# Recognition of a thioesterase surface by a minibinder

A tyrosine projected from a helix of the target, a PaaI family thioesterase from Betaproteobacteria, close to a strand bearing leucine and valine side chains. A 91-residue minibinder laid its second helix across this site. All structures and binding effects described here were computed, and none was tested by experiment.

Target sequence: MQPLGVRLLRAERGLVELAMPYSSAVTQQQGGFHGGAMGALADIAGGYAGLTVLPEDSEVVTVEYKINFLASFQGGELRATGRVTKGGKRIIVTTAEVVHIDDSDKVSACAVMQQTLVPVPKTY

Starting binder sequence: QRRRIRARVEVPGRNNPFGDDGDLVLEMDVVLSEEKLDAFLRLLEEVEEAIRAAPPSVSPGELLMEAFHRFMSFFVRRMAADDDVEFTFYN

This is the structural model for those sequences.
Amino acid sequence: MQPLGVRLLRAERGLVELAMPYSSAVTQQQGGFHGGAMGALADIAGGYAGLTVLPEDSEVVTVEYKINFLASFQGGELRATGRVTKGGKRIIVTTAEVVHIDDSDKVSACAVMQQTLVPVPKTY
Amino acid sequence: QRRRIRARVEVPGRNNPFGDDGDLVLEMDVVLSEEKLDAFLRLLEEVEEAIRAAPPSVSPGELLMEAFHRFMSFFVRRMAADDDVEFTFYN
Repeated sequence: MQPLGVRLLRAERGLVELAMPYSSAVTQQQGGFHGGAMGALADIAGGYAGLTVLPEDSEVVTVEYKINFLASFQGGELRATGRVTKGGKRIIVTTAEVVHIDDSDKVSACAVMQQTLVPVPKTY
Repeated sequence: QRRRIRARVEVPGRNNPFGDDGDLVLEMDVVLSEEKLDAFLRLLEEVEEAIRAAPPSVSPGELLMEAFHRFMSFFVRRMAADDDVEFTFYN
């Protein structure tokens, strides 16, 4: 099993941007990106954004997130941008936006997410 | 001075009578400074050791995702610290 072709496009303190190409591994039967794949991409983008504001000896776990699916498309790729809204010692709140980029570079909104993370000690 | 490195991590698959999950592979193209090379090579060794030491109850897919996470965490933190780092996962 492969990590679905996910690429890291940008990382800054409190911000991570990922891309995921269209493929049969991430599509639903009727075409278009699977809601689960869009959710996973958003979760990862928000999670890694949270990680950028923590020290090297910390990991994050997702406690919860809410996602609204706005649209789905075929072809091109998804891009998810995760941002830290509020960082703290006990919880971190992030958001993520998922957009679709078609072969002509047209951008369309696909999902929006808000996520709660908890820092935990790194075990490795 | 930037170095381009292609790195590969294998996770042993399993056999079963209804299918064969062959070895899983995580490949990376990495561009980083020579100063960061040693830290990356240590990470690579740590990931390989974690895969070898994993209990049988941890599936090959779980091991691959954990390896992916460790490399992503490494690069995300360094890119966020304004390091001159690039990387791409393959497949």

The tyrosine was target Y48, which shared its binder partners M72 and V76 with target L8. Each step mutated the working design, the best binder up to that point.

## The helix facing Y48

The first step combined V76Y with Y90N. Binder V76 lay against target L8 and Y48, while Y90 had no lasting contact. The variant came out far behind in the prediction, with no reliable placement on the target. A tyrosine ring may have been too large for the valine's space.

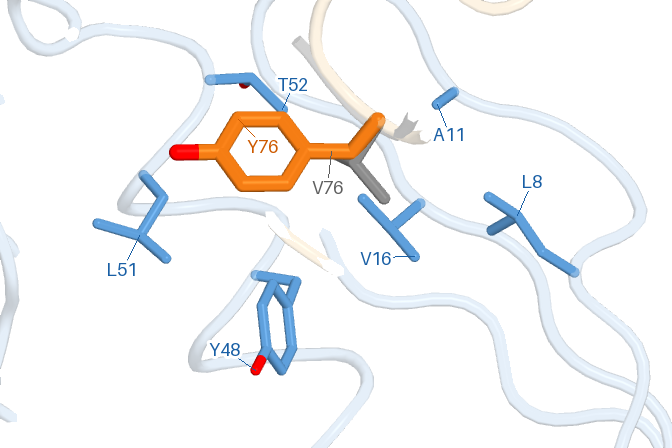
V76Y near target L8 and Y48, with the old side chain gray, the new one orange and target residues blue. In every panel, a dashed line is a polar contact in that particular model; the description keeps to bonds found in a majority of the models.

V76A shortened the same valine, while H69N replaced a histidine that hydrogen-bonded to target Y48 and E59. Predicted affinity was much lower, and no dependable complex emerged. Smaller side chains could have left the hydrophobic patch underfilled, the polar partners out of reach, or both.

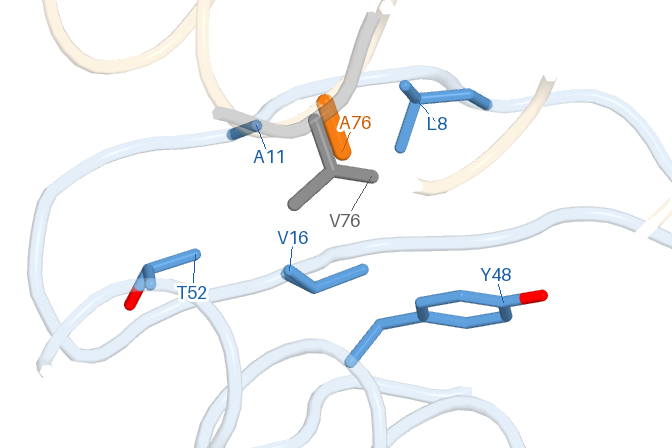
V76A laid onto the earlier pose, among target L8, A11, V16, Y48 and T52.

Next came M72V and S73M. Binder M72 rested on target L8 and Y48, and S73 grazed Y48 and L51. The pair was predicted to impair binding severely, leaving the binder's position uncertain. Valine's shorter reach and poorer helix propensity may have mattered, as may crowding at position 73.

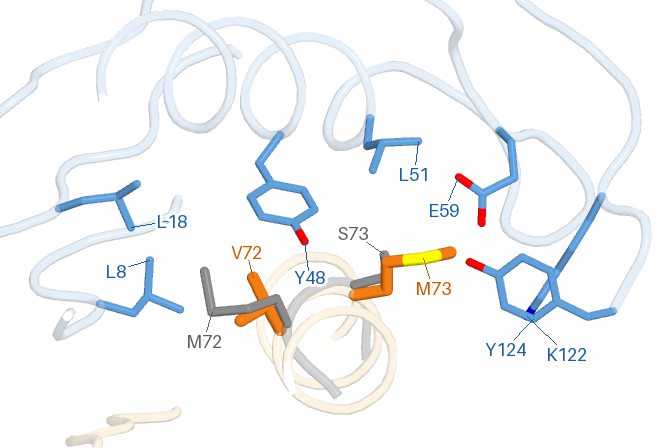
M72V and S73M near target L8, Y48 and L51.

H69S removed the histidine again, this time with R77E. Binder R77 had hydrogen-bonded to the target backbone at L51, L54, P55 and S58. These mutations were expected to reduce affinity sharply, and no clear binding mode remained. Arginine can donate hydrogen bonds to backbone carbonyls whereas glutamate cannot, which plausibly contributed.

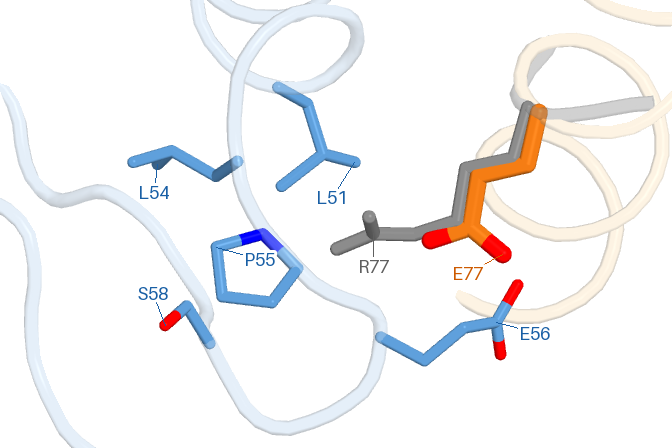
R77E laid onto the earlier pose, beside target L51, L54, P55, E56 and S58.

## The ends of the helix and its neighbors

L64Q changed a leucine touching target Q2 and P3, and M79I changed a loop methionine touching target L8, R10 and A11. The modelled interface improved greatly, and both mutations entered the working design. Q64 retained P3, I79 retained A11, and binder A80 also reached A11, although H69 lost its hydrogen bond to target E59. These contacts did not readily explain the gain. Glutamine may have suited an exposed edge, or the less flexible isoleucine may have steadied the loop.

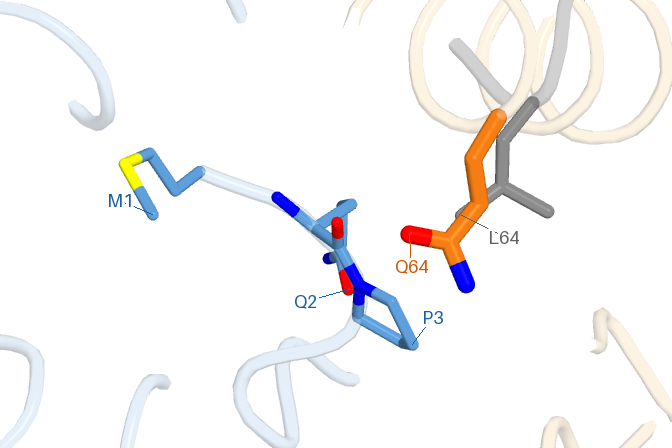
L64Q beside target M1, Q2 and P3.

I79L and A80V followed, at loop residues that both met target A11, with A80 also touching E12 and T52. This variant fell far behind the working design in the prediction. L79 made no stable contact and V80 kept only A11, though H69 regained its bond to target E59. Since both replacements remained hydrophobic, shape was the likelier problem.

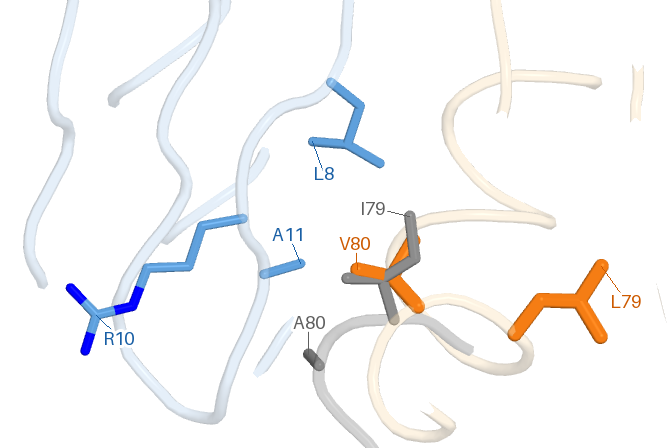
I79L and A80V near target L8, R10 and A11, with the old binder laid onto the new pose.

A80Y put a ring at that alanine, while R70L replaced an arginine lying against target Y124. Predicted affinity dropped steeply, and the binder could not be placed with confidence. The space beside target A11 and T52 may have been too shallow for tyrosine, though losing the arginine could also have counted.

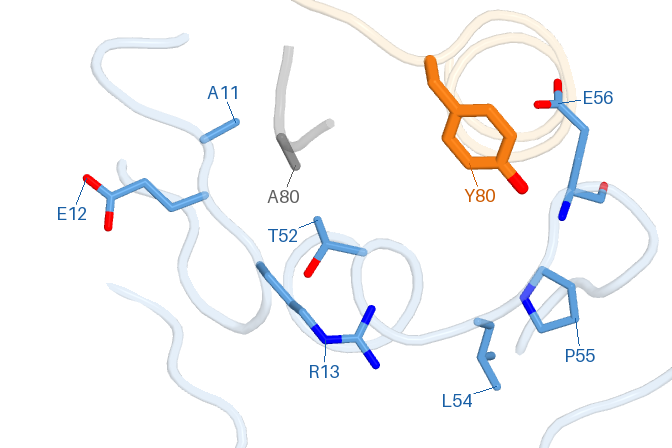
A80Y laid onto the earlier pose, near target A11, E12 and T52.

L26M and H69L altered residues that now only brushed target P3 and Y48, respectively. The modelled interface deteriorated badly, with no trustworthy arrangement of the chains. Leucine cannot make histidine's side-chain hydrogen bonds, so position 69 may have mattered more than its light contact suggested.

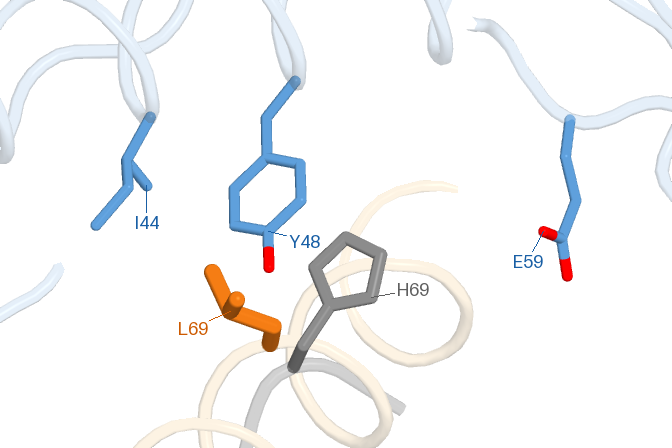
H69L among target I44, Y48 and E59.

L26I revisited the leucine near target P3, together with R78P at an arginine salt-bridged to target E56. The step was predicted to impair binding greatly. Neither new residue held a contact, the binder shifted, and R77 traded its backbone bonds to target L51 and L54 for one to E56. Besides removing the charge, proline probably distorted the end of the helix.

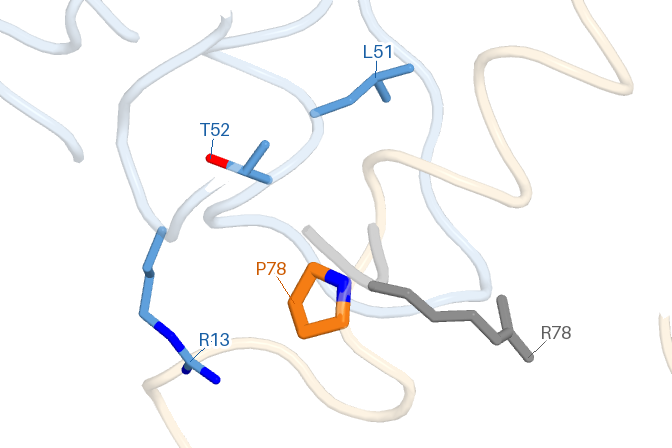
R78P with target R13, L51 and T52, the old binder laid onto the new pose.

A80V returned at the alanine facing target A11, E12 and T52, now paired with V11I at a binder strand position lacking steady contacts. Predicted affinity was far lower. V80 kept the alanine's partners and I79 gained target L8, but Q64, F68 and V76 lost target P3, V6 and L8, respectively. Added bulk at either site may have disturbed how the helix sat.

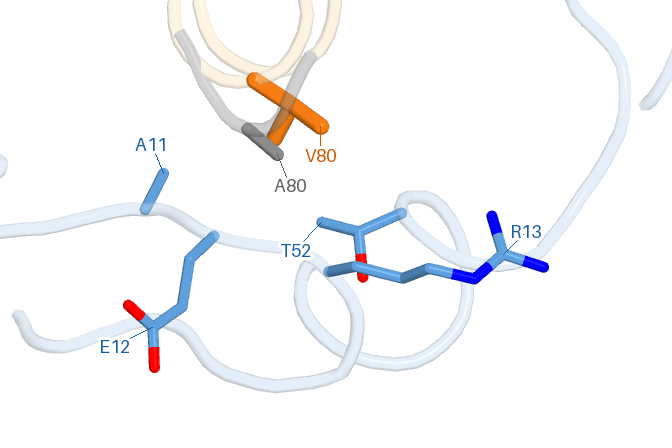
A80V beside target A11, E12, R13 and T52.

## The hydrophobic face and its margins

F68T replaced a ring touching target Q2 and V6, and V76L lengthened the valine against target L8 and Y48. The pair was expected to reduce affinity substantially and yielded no credible docked structure. Lost aromatic surface and crowding at position 76 were both plausible causes.

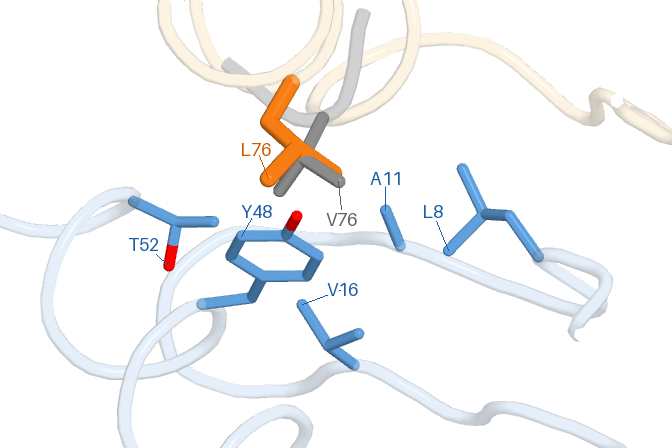
V76L among target L8, A11, V16, Y48 and T52.

L26H and S73Y changed marginal contacts, the leucine's with target P3 and the serine's with target Y48 and L51. The result trailed far behind in the prediction, its orientation unresolved. As with S73M, a large residue at position 73 may have held the helix off the surface, although neither mutation was tried alone.

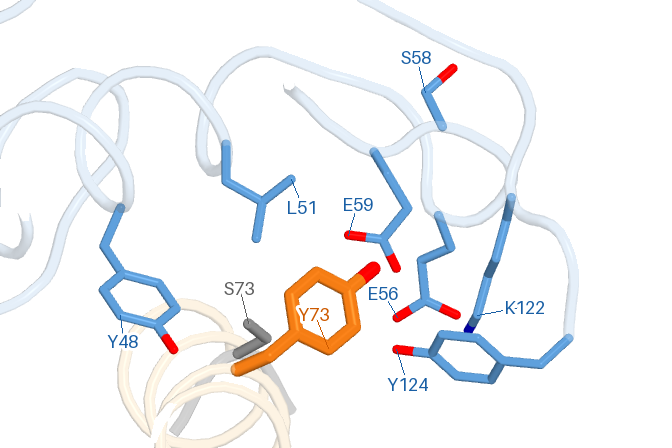
S73Y near target Y48, L51, E59 and Y124.

Q64S shortened the glutamine on target P3, while F87E replaced a strand phenylalanine on target L8. The modelled interface deteriorated markedly. Both positions lost their contacts, and the binder moved, bringing its F18 against target L4, V6 and M20. A carboxylate was probably a poor substitute for a ring beside leucine.

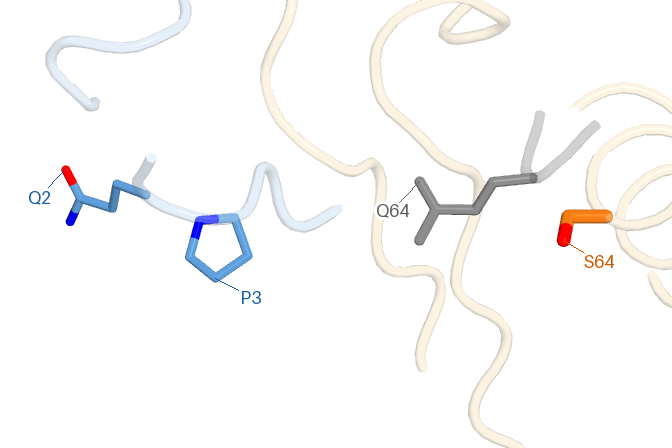
Q64S beside target Q2 and P3.

## The loop, the third strand and the adjoining helix

D83T and D84E changed two loop aspartates, neither in steady contact with the target. The mutations were predicted to improve binding and were carried forward. The new residues also made no lasting contact, but the binder shifted. H69 recovered its hydrogen bond to target E59 and met Y124, while Q64 left target P3, F68 left V6, and R77 lost its bond to L51. Any benefit was presumably indirect, perhaps through the loop's shape or reduced charge.

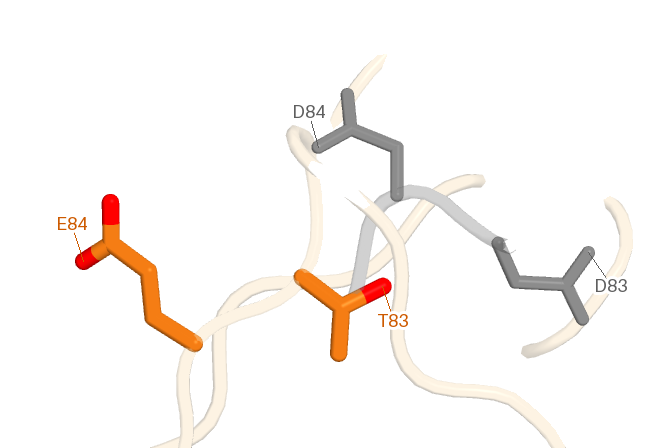
D83T and D84E, with the old binder laid onto the new pose and no target residue close enough to draw.

I79L was then paired with D82G. Binder I79 now touched target L8 and A11, whereas D82 had no regular partner. Predicted affinity was much lower. L79 kept only A11, and in a shifted pose V76 lost target A11 and V16, despite new contacts for A80 and F87. This second setback involving leucine suggested that position 79 favored isoleucine's branching.

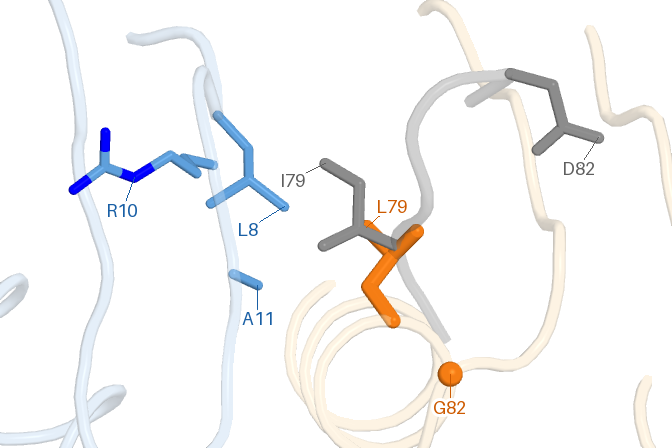
I79L and D82G near target L8, R10 and A11.

H69Q replaced the histidine, now hydrogen-bonded to target Y48, E59 and Y124. It came with V85S, at a valine that lay against target L8 and bonded to it backbone to backbone. The variant came out far behind in the prediction and found no convincing pose. Glutamine may not have matched the ring's geometry, and serine may have weakened the strand and its hydrophobic contact.

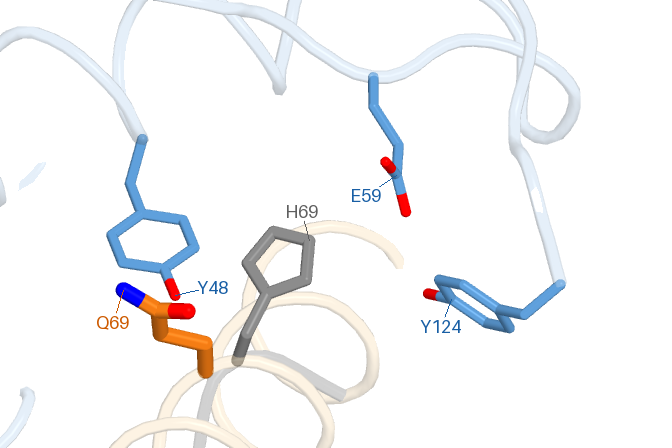
H69Q among target Y48, E59 and Y124.

F75M changed a ring that skimmed target L8, and V76T changed the valine now nestled among target L8, A11, V16, Y48 and T52. Together they were expected to reduce affinity greatly. M75 still skimmed L8, but T76 lost V16 and T52, and binder I79 lost L8. Threonine is close to valine in size, so its hydroxyl may have been unwelcome in this largely nonpolar pocket.

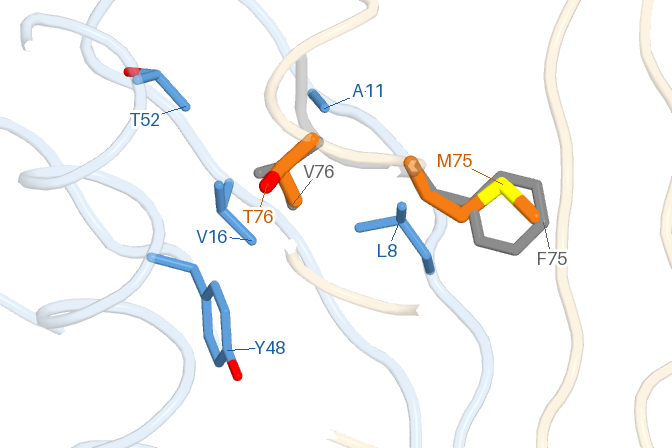
V76T and F75M with target L8, A11, V16, Y48 and T52.

F68Y added a hydroxyl to a ring lightly touching target I44 and Y48, while T88M replaced a threonine against target P3. The modelled interface deteriorated considerably. Y68 made only glancing contact with target V6, I44 and Y48, as did M88 with P3 and L4. Losing a strand-favoring threonine or partly burying a hydroxyl could have been responsible, but the contacts did not settle the cause.

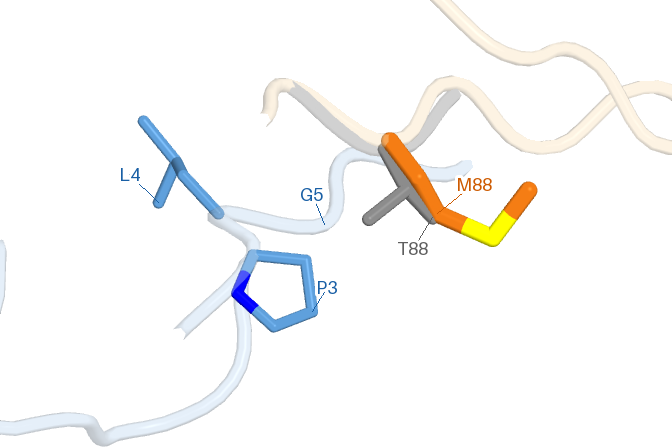
T88M beside target P3, L4 and G5.

D82G reappeared at the loop aspartate with no steady partner, alongside E86V at a strand glutamate resting on target R7. Predicted affinity was higher, and both mutations were kept. V86 still touched R7, and G82 remained free of lasting contacts. Binder E84 gained a salt bridge to target R7 and contact with L9, and R77 recovered its bond to the target L51 backbone. Valine may have stabilized the strand while glycine let the loop bring E84 into reach. Evidently G82 could be tolerated, which cast further suspicion on its earlier companion, I79L.

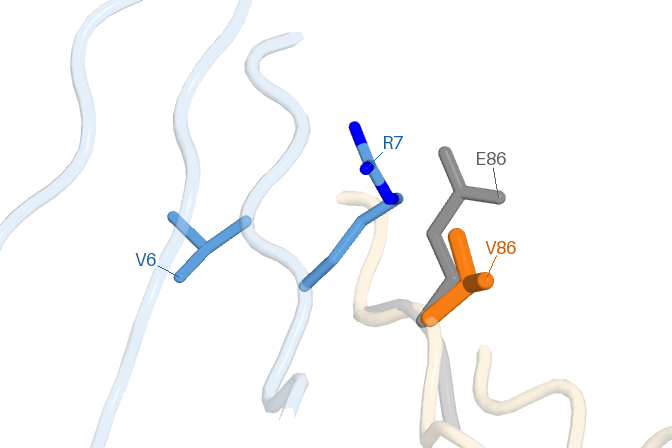
E86V beside target V6 and R7.

## The interface as a whole

This last working design was the best overall and came out far ahead of the start in the prediction. It carried L64Q, M79I, D82G, D83T, D84E and E86V, and its interface was modelled with confidence.

Final binder sequence: QRRRIRARVEVPGRNNPFGDDGDLVLEMDVVLSEEKLDAFLRLLEEVEEAIRAAPPSVSPGELQMEAFHRFMSFFVRRIAAGTEVVFTFYN

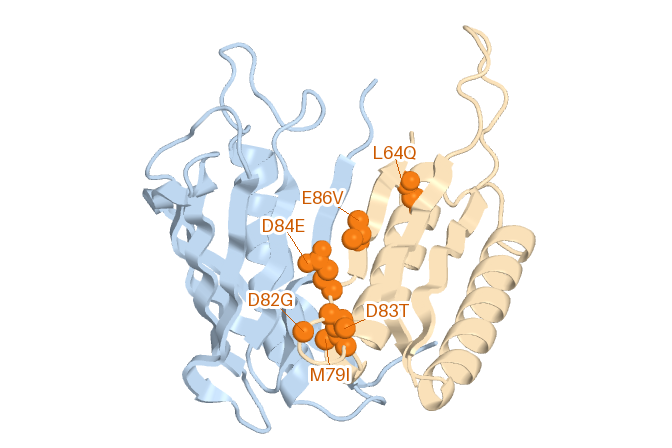
The final complex, with the target pale blue, the binder pale orange and side chains that differ from the start as orange spheres.

The predictions favored a hydrophobic center over target L8 and Y48, formed by binder M72 and a compact, nonpolar V76, with I79 covering target L8 and A11. Polar anchors surrounded it: H69 bonded to target Y48, E59 and Y124, R77 to the backbone of L51, L54 and P55, and R78 to E56. Alongside, binder V85, F87 and F89 paired through their backbones with target L8, V6 and L4, while an acidic residue at binder position 84 met target R7.

Because mutations came in pairs, individual preferences remained inferences. The predictions disfavored variants that resized V76 or made it polar, replaced H69, enlarged S73 or A80, put leucine at 79, removed the anchoring arginines, or made V85 or F87 polar. They favored keeping the helix's central contacts intact while adjusting its edge, the following loop and the strand beside target R7.